# Fitting a minibinder to a RelE/ParE family toxin

A protein surface that mixes hydrophobic side chains with charges of both signs poses a difficult chemical problem. A binder must cover the nonpolar groups without stripping water from charged ones and leaving them unpaired. The target here, a RelE/ParE family toxin from a type II toxin-antitoxin system, presented such a surface across its helices and a neighbouring strand.

Target sequence: MNFRLYMDPTIHAVYATLPDKARDRVARFLLDSLTDPRAASAPYGDVDDGVMRLWASGDLAVVLLVGDATKTVTVLGITYAGLD

Starting minibinder, 94 residues: MSKETNEYIVKVLENIGKASVKAVKKQAKKGSGSSKTEKKVFKLLVLTAIVYAKGHDFLANVVADLLKRLAKRGKLDDEELLDIIEKVLEGIVN

Co-folded model of the target and the binder:
């Protein structure tokens, strides 16, 4: 069973304003990660708590919260440094 | 996949969050040709509608937006991506 995806309205608005190619890259990552979000990401910060995860690819960074009990991946932040 | 089919898929996706699952099933049955890729894409439209009906709006919005952009660009032939989408949606539906 896959993780559920949660993205509160503020984060969803950031996602929706990304340029098409950047939005595609985030969408592909999110979809690919829902079966095993820890395998798709790295620890967020210096201490690996297994809960806060980071995906960084070029000019994009996505911060995830992984909830095992709820089977939910929550998107906490999307950063786009955008040169294109 | 033909330009006409891609345009039809875009139209289904533009209303998919408001359409009933039954309506999307009828649209998929009417629009689907014989190719394996076409059948999978129309299956994904039905699954997306079901995921909306189950209240998973954030996931369904991401999928619908991605599929719509791919259809507009004529890029709905990426079988690996379509398989990933299918597995994710089926994990919610089933």
């Amino acid at each position: 069973m896959n993780f559920r995806l949660y993205m509160d309205p503020t984060i969803h608005a950031v996602y929706a304003t990304l340029p098409d190619k950047a939005r595609d890259r985030v969408a592909r990552f999110l979809l690919d990660s829902l079966t095993d979000p820890r395998a798709a990401s790295a620890p967020y910060g210096d201490v690996d708590d297994g809960v806060m995860r980071l995906w960084a690819s070029g000019d994009l960074a996505v911060v995830l919260l992984v909830g095992d009990a709820t089977k939910t991946v929550t998107v906490l932040g999307i950063t786009y440094a955008g040169l294109d | 996949m033909s330009k006409e089919t891609n345009e039809y898929i875009v139209k289904v996706l533009e209303n998919i969050g408001k359409a009933s699952v039954k309506a999307v099933k009828k649209q998929a049955k009417k629009g689907s040709g014989s190719s394996k890729t076409e059948k999978k894409v129309f299956k994904l439209l039905v699954l997306t509608a079901i995921v909306y009906a189950k209240g998973h709006d954030f996931l369904a919005n991401v999928v619908a937006d991605l599929l719509k952009r791919l259809a507009k660009r004529g890029k709905l032939d990426d079988e690996e991506l379509l398989d990933i989408i299918e597995k994710v949606l089926e994990g919610i539906v089933n």

All structures and binding outcomes described here came from computation, not experiment.

In the starting model, binder helix 4 ran from the target strand (R4, L5 and Y6) across target Y15 and A27 to a charged cluster of D20, R23 and D24. Binder helix 5 lay against target R28 and L31. Each variant carried one or two swaps in the binder and was compared with the reference, the best design up to that point.

## The inner faces of helices 4 and 5

Under L66N + G91N, the interface with the target was predicted to become far weaker. Binder L66, on helix 4, had rested against target D24, while G91, on helix 5, only grazed target N2. The variant could not be placed reliably on the target. A polar amide may have been a poor substitute for leucine's nonpolar surface, but the effects of the two swaps could not be separated.

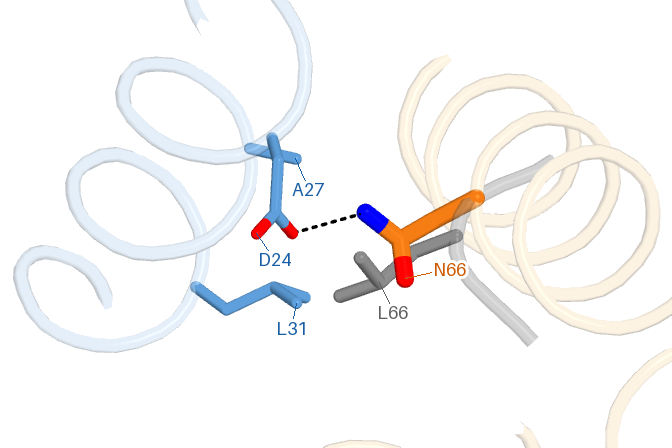
The L66N swap, with the old side chain in gray, the new one in orange, and target D24, A27 and L31 in blue. In every panel, a dashed line is a polar contact in that particular model; a bond that most other predictions lack is treated as absent in the text.

Against the target, the I85K variant performed far worse than the reference in the prediction. Binder I85, on helix 5, had made only glancing contact with target L31, yet lysine left no dependable bound arrangement. A likely explanation was that a charge fitted badly beside this hydrophobic residue, even where direct contact had been light.

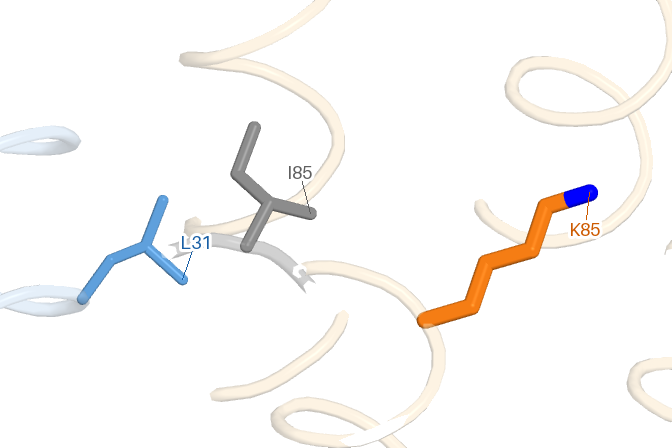
The I85K swap near target L31, with the variant overlaid on the reference pose.

## Helix 4 and the charged cluster

The R69Y swap seemed to hurt predicted binding severely. Binder R69, on helix 4, had lain against target D20, R23 and D24, forming a salt bridge with D24 despite the nearby positive charge of R23. Tyrosine could not supply that ion pair, which may have contributed, although the variant's placement was too uncertain to reveal new contacts.

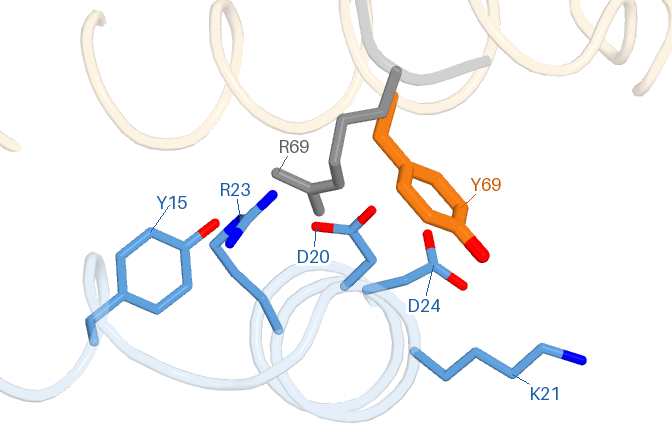
The R69Y swap among target Y15, D20, K21, R23 and D24.

Under D65L + L66V, the modelled interface became far weaker. These adjacent helix 4 swaps removed the carboxylate that had paired with target R23 and shortened the side chain that had met target D24. No trustworthy complex emerged. Valine has less reach than leucine and suits a helix less well, but neither swap could be blamed alone.

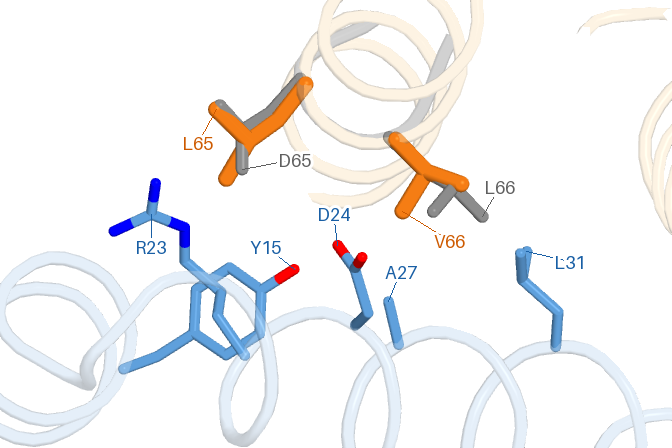
D65L + L66V overlaid on the reference pose, beside target Y15, R23, D24, A27 and L31.

The R69K variant was predicted to perform far worse than the reference. Lysine retained the positive charge that had engaged target D24, but the binder no longer settled into a convincing position. Charge alone therefore seemed insufficient to reproduce what arginine did with its broad guanidinium group.

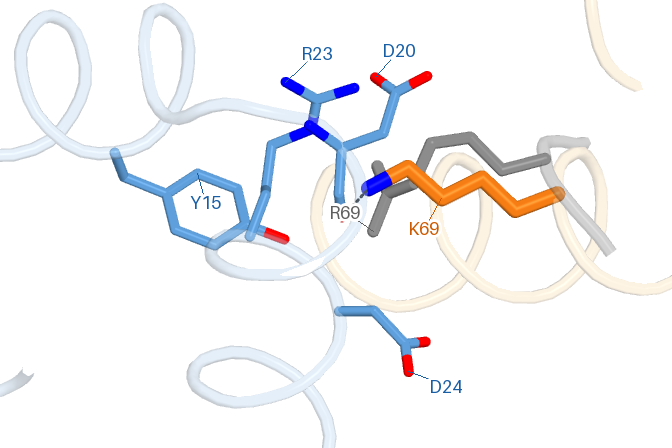
The R69K swap facing target Y15, D20, R23 and D24.

The H56E + R69S pair seemed to do little to predicted binding. In the binder loop before helix 4, E56 kept histidine's contact with target R4 and added a salt bridge to it. S69 replaced arginine's packing and ion pair with a hydrogen bond to target D24. Elsewhere, binder E80 paired with target R28, and binder D65 lost its bridge to target R23. Gains and losses may have cancelled, and the starting design remained the reference.

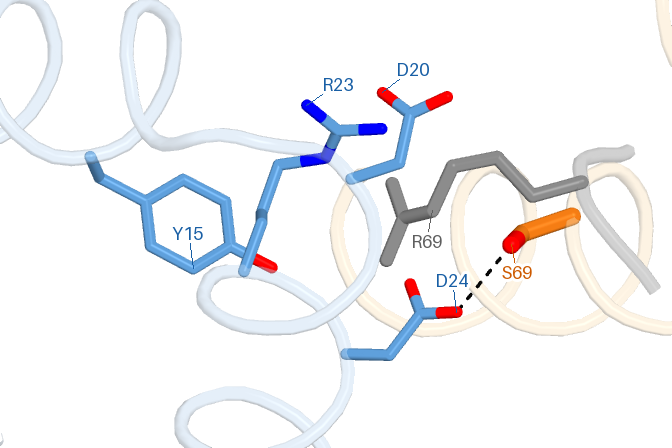
The R69S swap with target Y15, D20, R23 and D24.

## The rim and outer surface

Under D65G + I84K, the interface was predicted to become stronger. Glycine at binder position 65 gave up the salt bridge to target R23 and made no lasting contact. On helix 5, where I84 had leaned on target L31, lysine formed a salt bridge with target D32. Binder L59 also gained contact with target L34. The new ion pair was a plausible contributor, although neither swap was tested alone. Both were carried forward in the new reference.

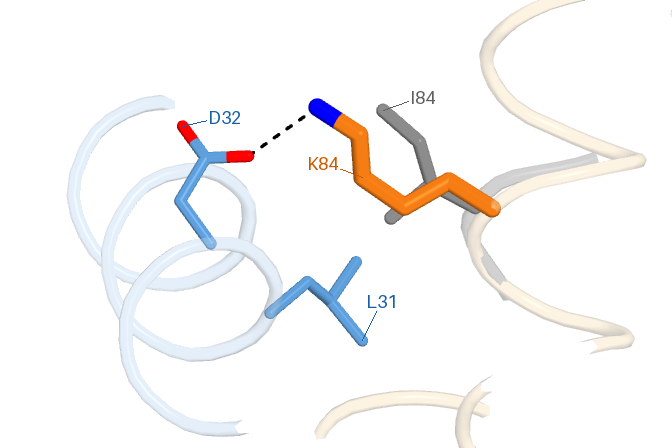
The I84K swap beside target L31 and D32.

Against the target, the H56E variant performed better than the reference in the calculation. Histidine had simply rested on target R4, whereas glutamate both touched it and formed a salt bridge. Binder N61 also came into contact with target H12. Because this swap stood alone, the gain belonged to it, probably through charge pairing with the arginine. E56 joined the reference.

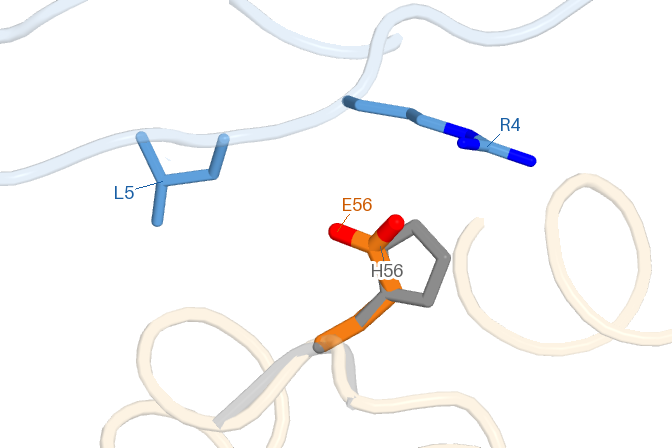
The H56E swap next to target R4 and L5.

The E14D + E90K pair seemed to make no real difference to modelled binding. Neither binder position, 14 on helix 1 or 90 on helix 5, held a persistent contact with the target before or after. That presumably explained why even a charge reversal was tolerated. The swaps were not kept.

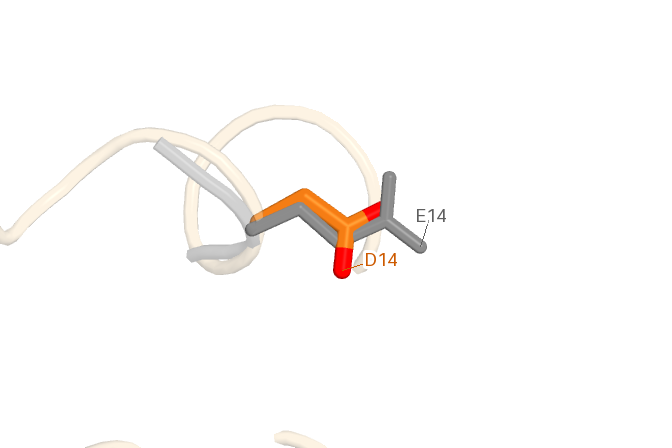
The E14D swap, with no target residue near enough to be drawn.

## The hydrophobic patch

Under V88S, the computed interface became far weaker. In the reference, V88 on binder helix 5 covered target L31 and L34 and made a backbone hydrogen bond to target N2. Serine preserved the hydrogen bond but lost the contacts with the leucines, and binder N61 parted from target H12. The value of this position thus appeared to lie in nonpolar packing, which a small hydroxyl side chain could not provide.

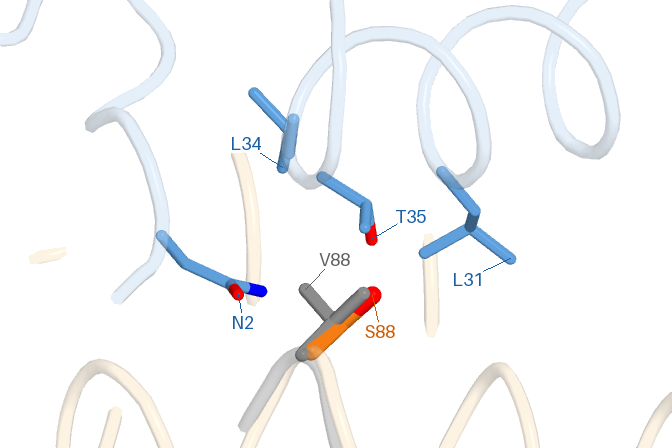
The V88S swap among target N2, L31, L34 and T35.

The V63I + I85L variant was predicted to perform worse than the reference. Binder V63, on helix 4, and I85 had only brushed target L31, and both replacements met it more fully. However, binder F58 lost contact with target Y6, and binder V88 with target L34. Closer packing at one point may have displaced the helices elsewhere. Neither swap was retained.

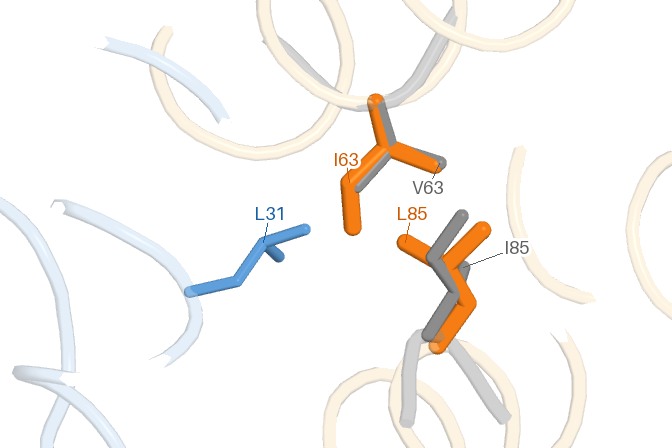
The V63I + I85L swaps around target L31.

## The target strand and the helix beside it

The E56K + L66K pair seemed to hurt predicted binding badly. K56 put a positive charge where glutamate had paired with target R4, and K66 put another where leucine had covered target D24 and A27. The variant had no reliable bound position, so repulsion at the first site and burial of charge at the second remained inferences.

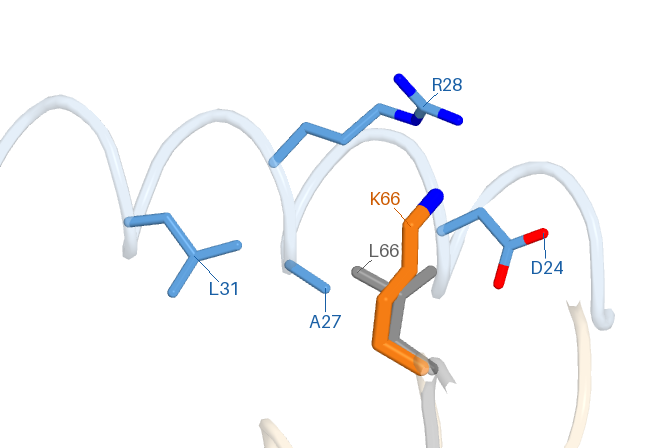
The L66K swap overlaid on the reference pose, near target D24, A27, R28 and L31.

Under F58D, the interface was predicted to become stronger. Near the start of binder helix 4, phenylalanine had contacted target Y6, M7 and H12. Aspartate instead lay against target L5, Y6 and M7 and made a hydrogen bond to the M7 backbone. That bond apparently outweighed the loss of the ring and of binder N61's contact with target H12. Backbone at the end of a strand often has free polar groups that a short side chain can satisfy. D58 entered the reference.

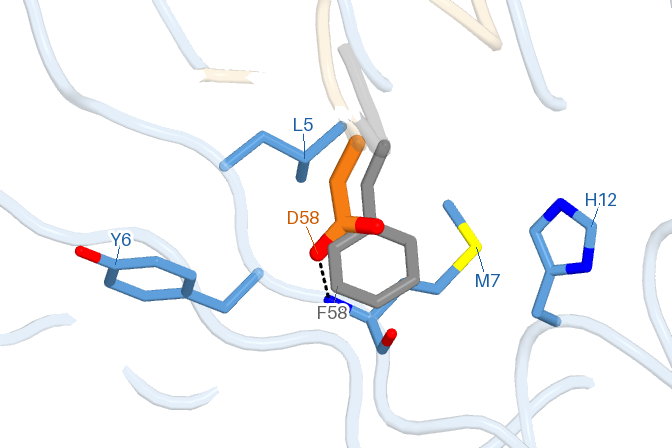
The F58D swap alongside target L5, Y6, M7 and H12.

Against the target, the K84Y variant performed worse than the reference in the model. Tyrosine kept lysine's packing against target L31 and D32 and added hydrogen bonds to their backbone and to target T35, but gave up the salt bridge to D32. Elsewhere, binder V62 reached target L31 and binder V88 regained a backbone hydrogen bond to target N2. Meanwhile, binder D78, I85 and V88 lost their respective contacts with target R28, L31 and L34. The new interactions apparently did not repay the lost ion pairs and packing, so K84 stayed.

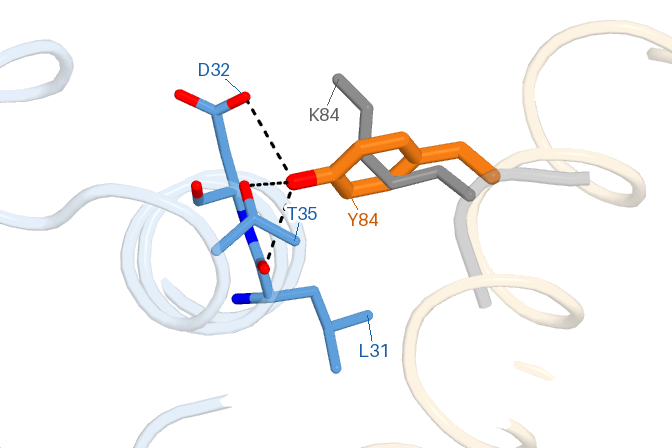
The K84Y swap with target L31, D32 and T35.

The D58S + V88I pair seemed to leave predicted binding about the same. Like aspartate, S58 made a hydrogen bond to the backbone of target M7, although its packing was limited to L5 and Y6. I88 still covered target L31 but touched T35 in place of L34. Binder L81 and K84 lost their packing against target R28 and D32, respectively. The result suggested that the backbone hydrogen bond mattered more than the charge at position 58, though the second swap clouded the comparison. The reference was unchanged.

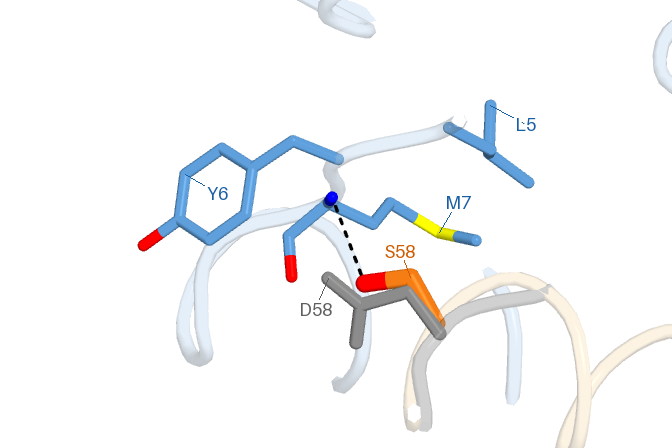
The D58S swap beside target L5, Y6 and M7.

Under D58W, the modelled interface became weaker. Tryptophan spread across target L5, Y6, M7 and H12, but the hydrogen bond to the M7 backbone disappeared, as did binder I85's contact with target L31. Both aromatic residues at this position had now ranked below aspartate, supporting the inference that a polar partner was worth more here than broad coverage.

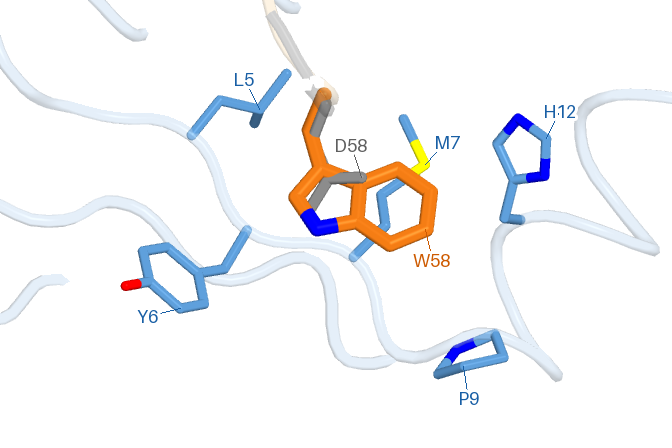
The D58W swap against target L5, Y6, M7, P9 and H12.

The I85W variant was predicted to perform far worse than the reference. Tryptophan contacted target L31 as isoleucine had, while binder V63 gained contact with L31 and binder V88 formed a backbone hydrogen bond to target N2. However, target R28 lost both its salt bridge with binder D78 and its packing with binder L81, and binder D58 drew away from target L5. The bulky indole probably wedged helix 5 out of position.

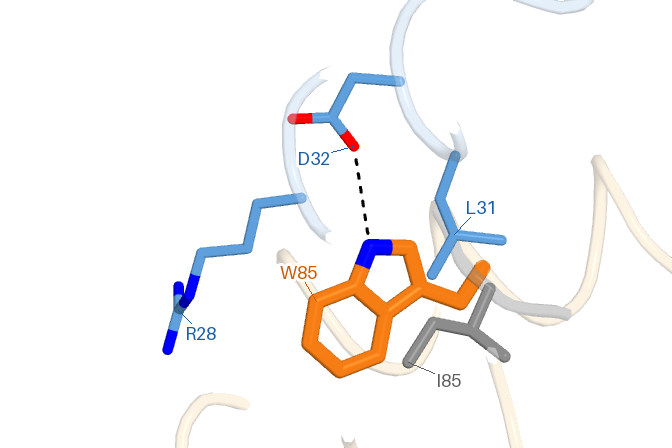
The I85W swap near target R28, L31 and D32.

The R69F swap seemed to hurt computed binding. Phenylalanine touched target D20 and D24 and removed the close approach of like charges at target R23, but it could not replace arginine's salt bridge to D24. Binder L66 and R73 also lost their contacts with D24, and binder D78 its bridge to target R28. As with tyrosine, an aromatic ring appeared ill suited to this charged network, and R69 stayed.

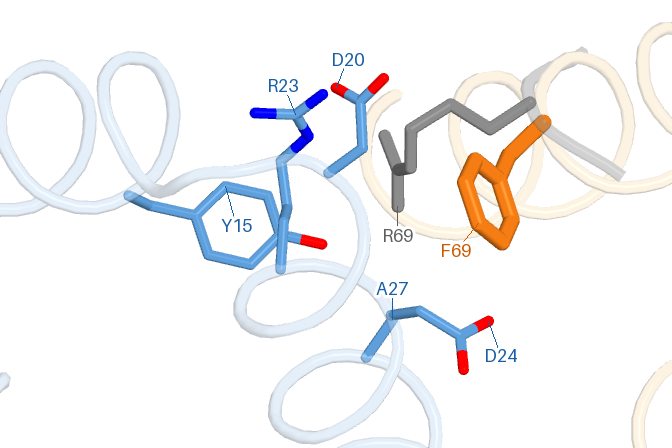
The R69F swap among target Y15, D20, R23, D24 and A27.

## The whole interface

The best design of the series carried H56E + F58D + D65G + I84K. It was predicted to bind far better than the starting design, and its interface was modelled with confidence.

Final sequence: MSKETNEYIVKVLENIGKASVKAVKKQAKKGSGSSKTEKKVFKLLVLTAIVYAKGEDDLANVVAGLLKRLAKRGKLDDEELLDKIEKVLEGIVN

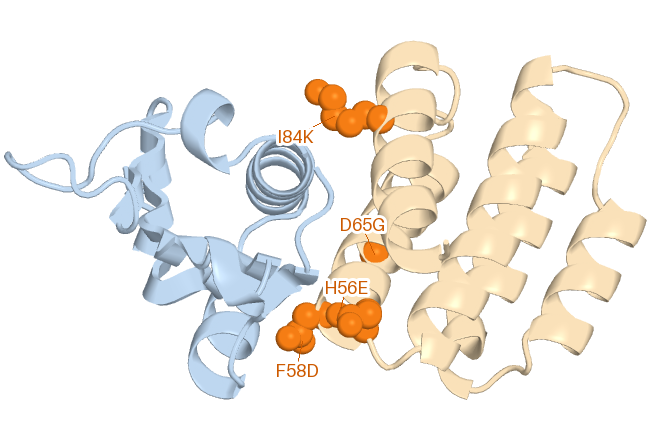
The final complex, with the target in pale blue, the binder in pale orange and the side chains that differ from the start as orange spheres.

Along the target strand, the predictions favored polar partners: glutamate at binder position 56 for target R4, and a short hydrogen bond acceptor at 58 for the backbone of target M7. Aspartate ranked above aromatic residues there, and serine was tolerated in a paired swap.

Over the hydrophobic surface, they favored aliphatic side chains of moderate size. Binder I85 and V88 covered target L31, binder L59 and V88 met target L34, and binder V62 and L66 lay over target A27. Charge or great bulk at 85 and serine at 88 were strongly disfavored. Every variant that replaced L66 also fared far worse, though each carried a second swap.

Around this packing, the predictions favored complementary charges: binder R69 and R73 for target D24, binder D78 for target R28, and binder K84 for target D32. Lysine and aromatic rings were poor substitutes at 69, whereas the best design managed without an acid at 65. Above all, the predictions argued against adding local contact at the expense of established salt bridges, packing or the hydrogen bond to target M7.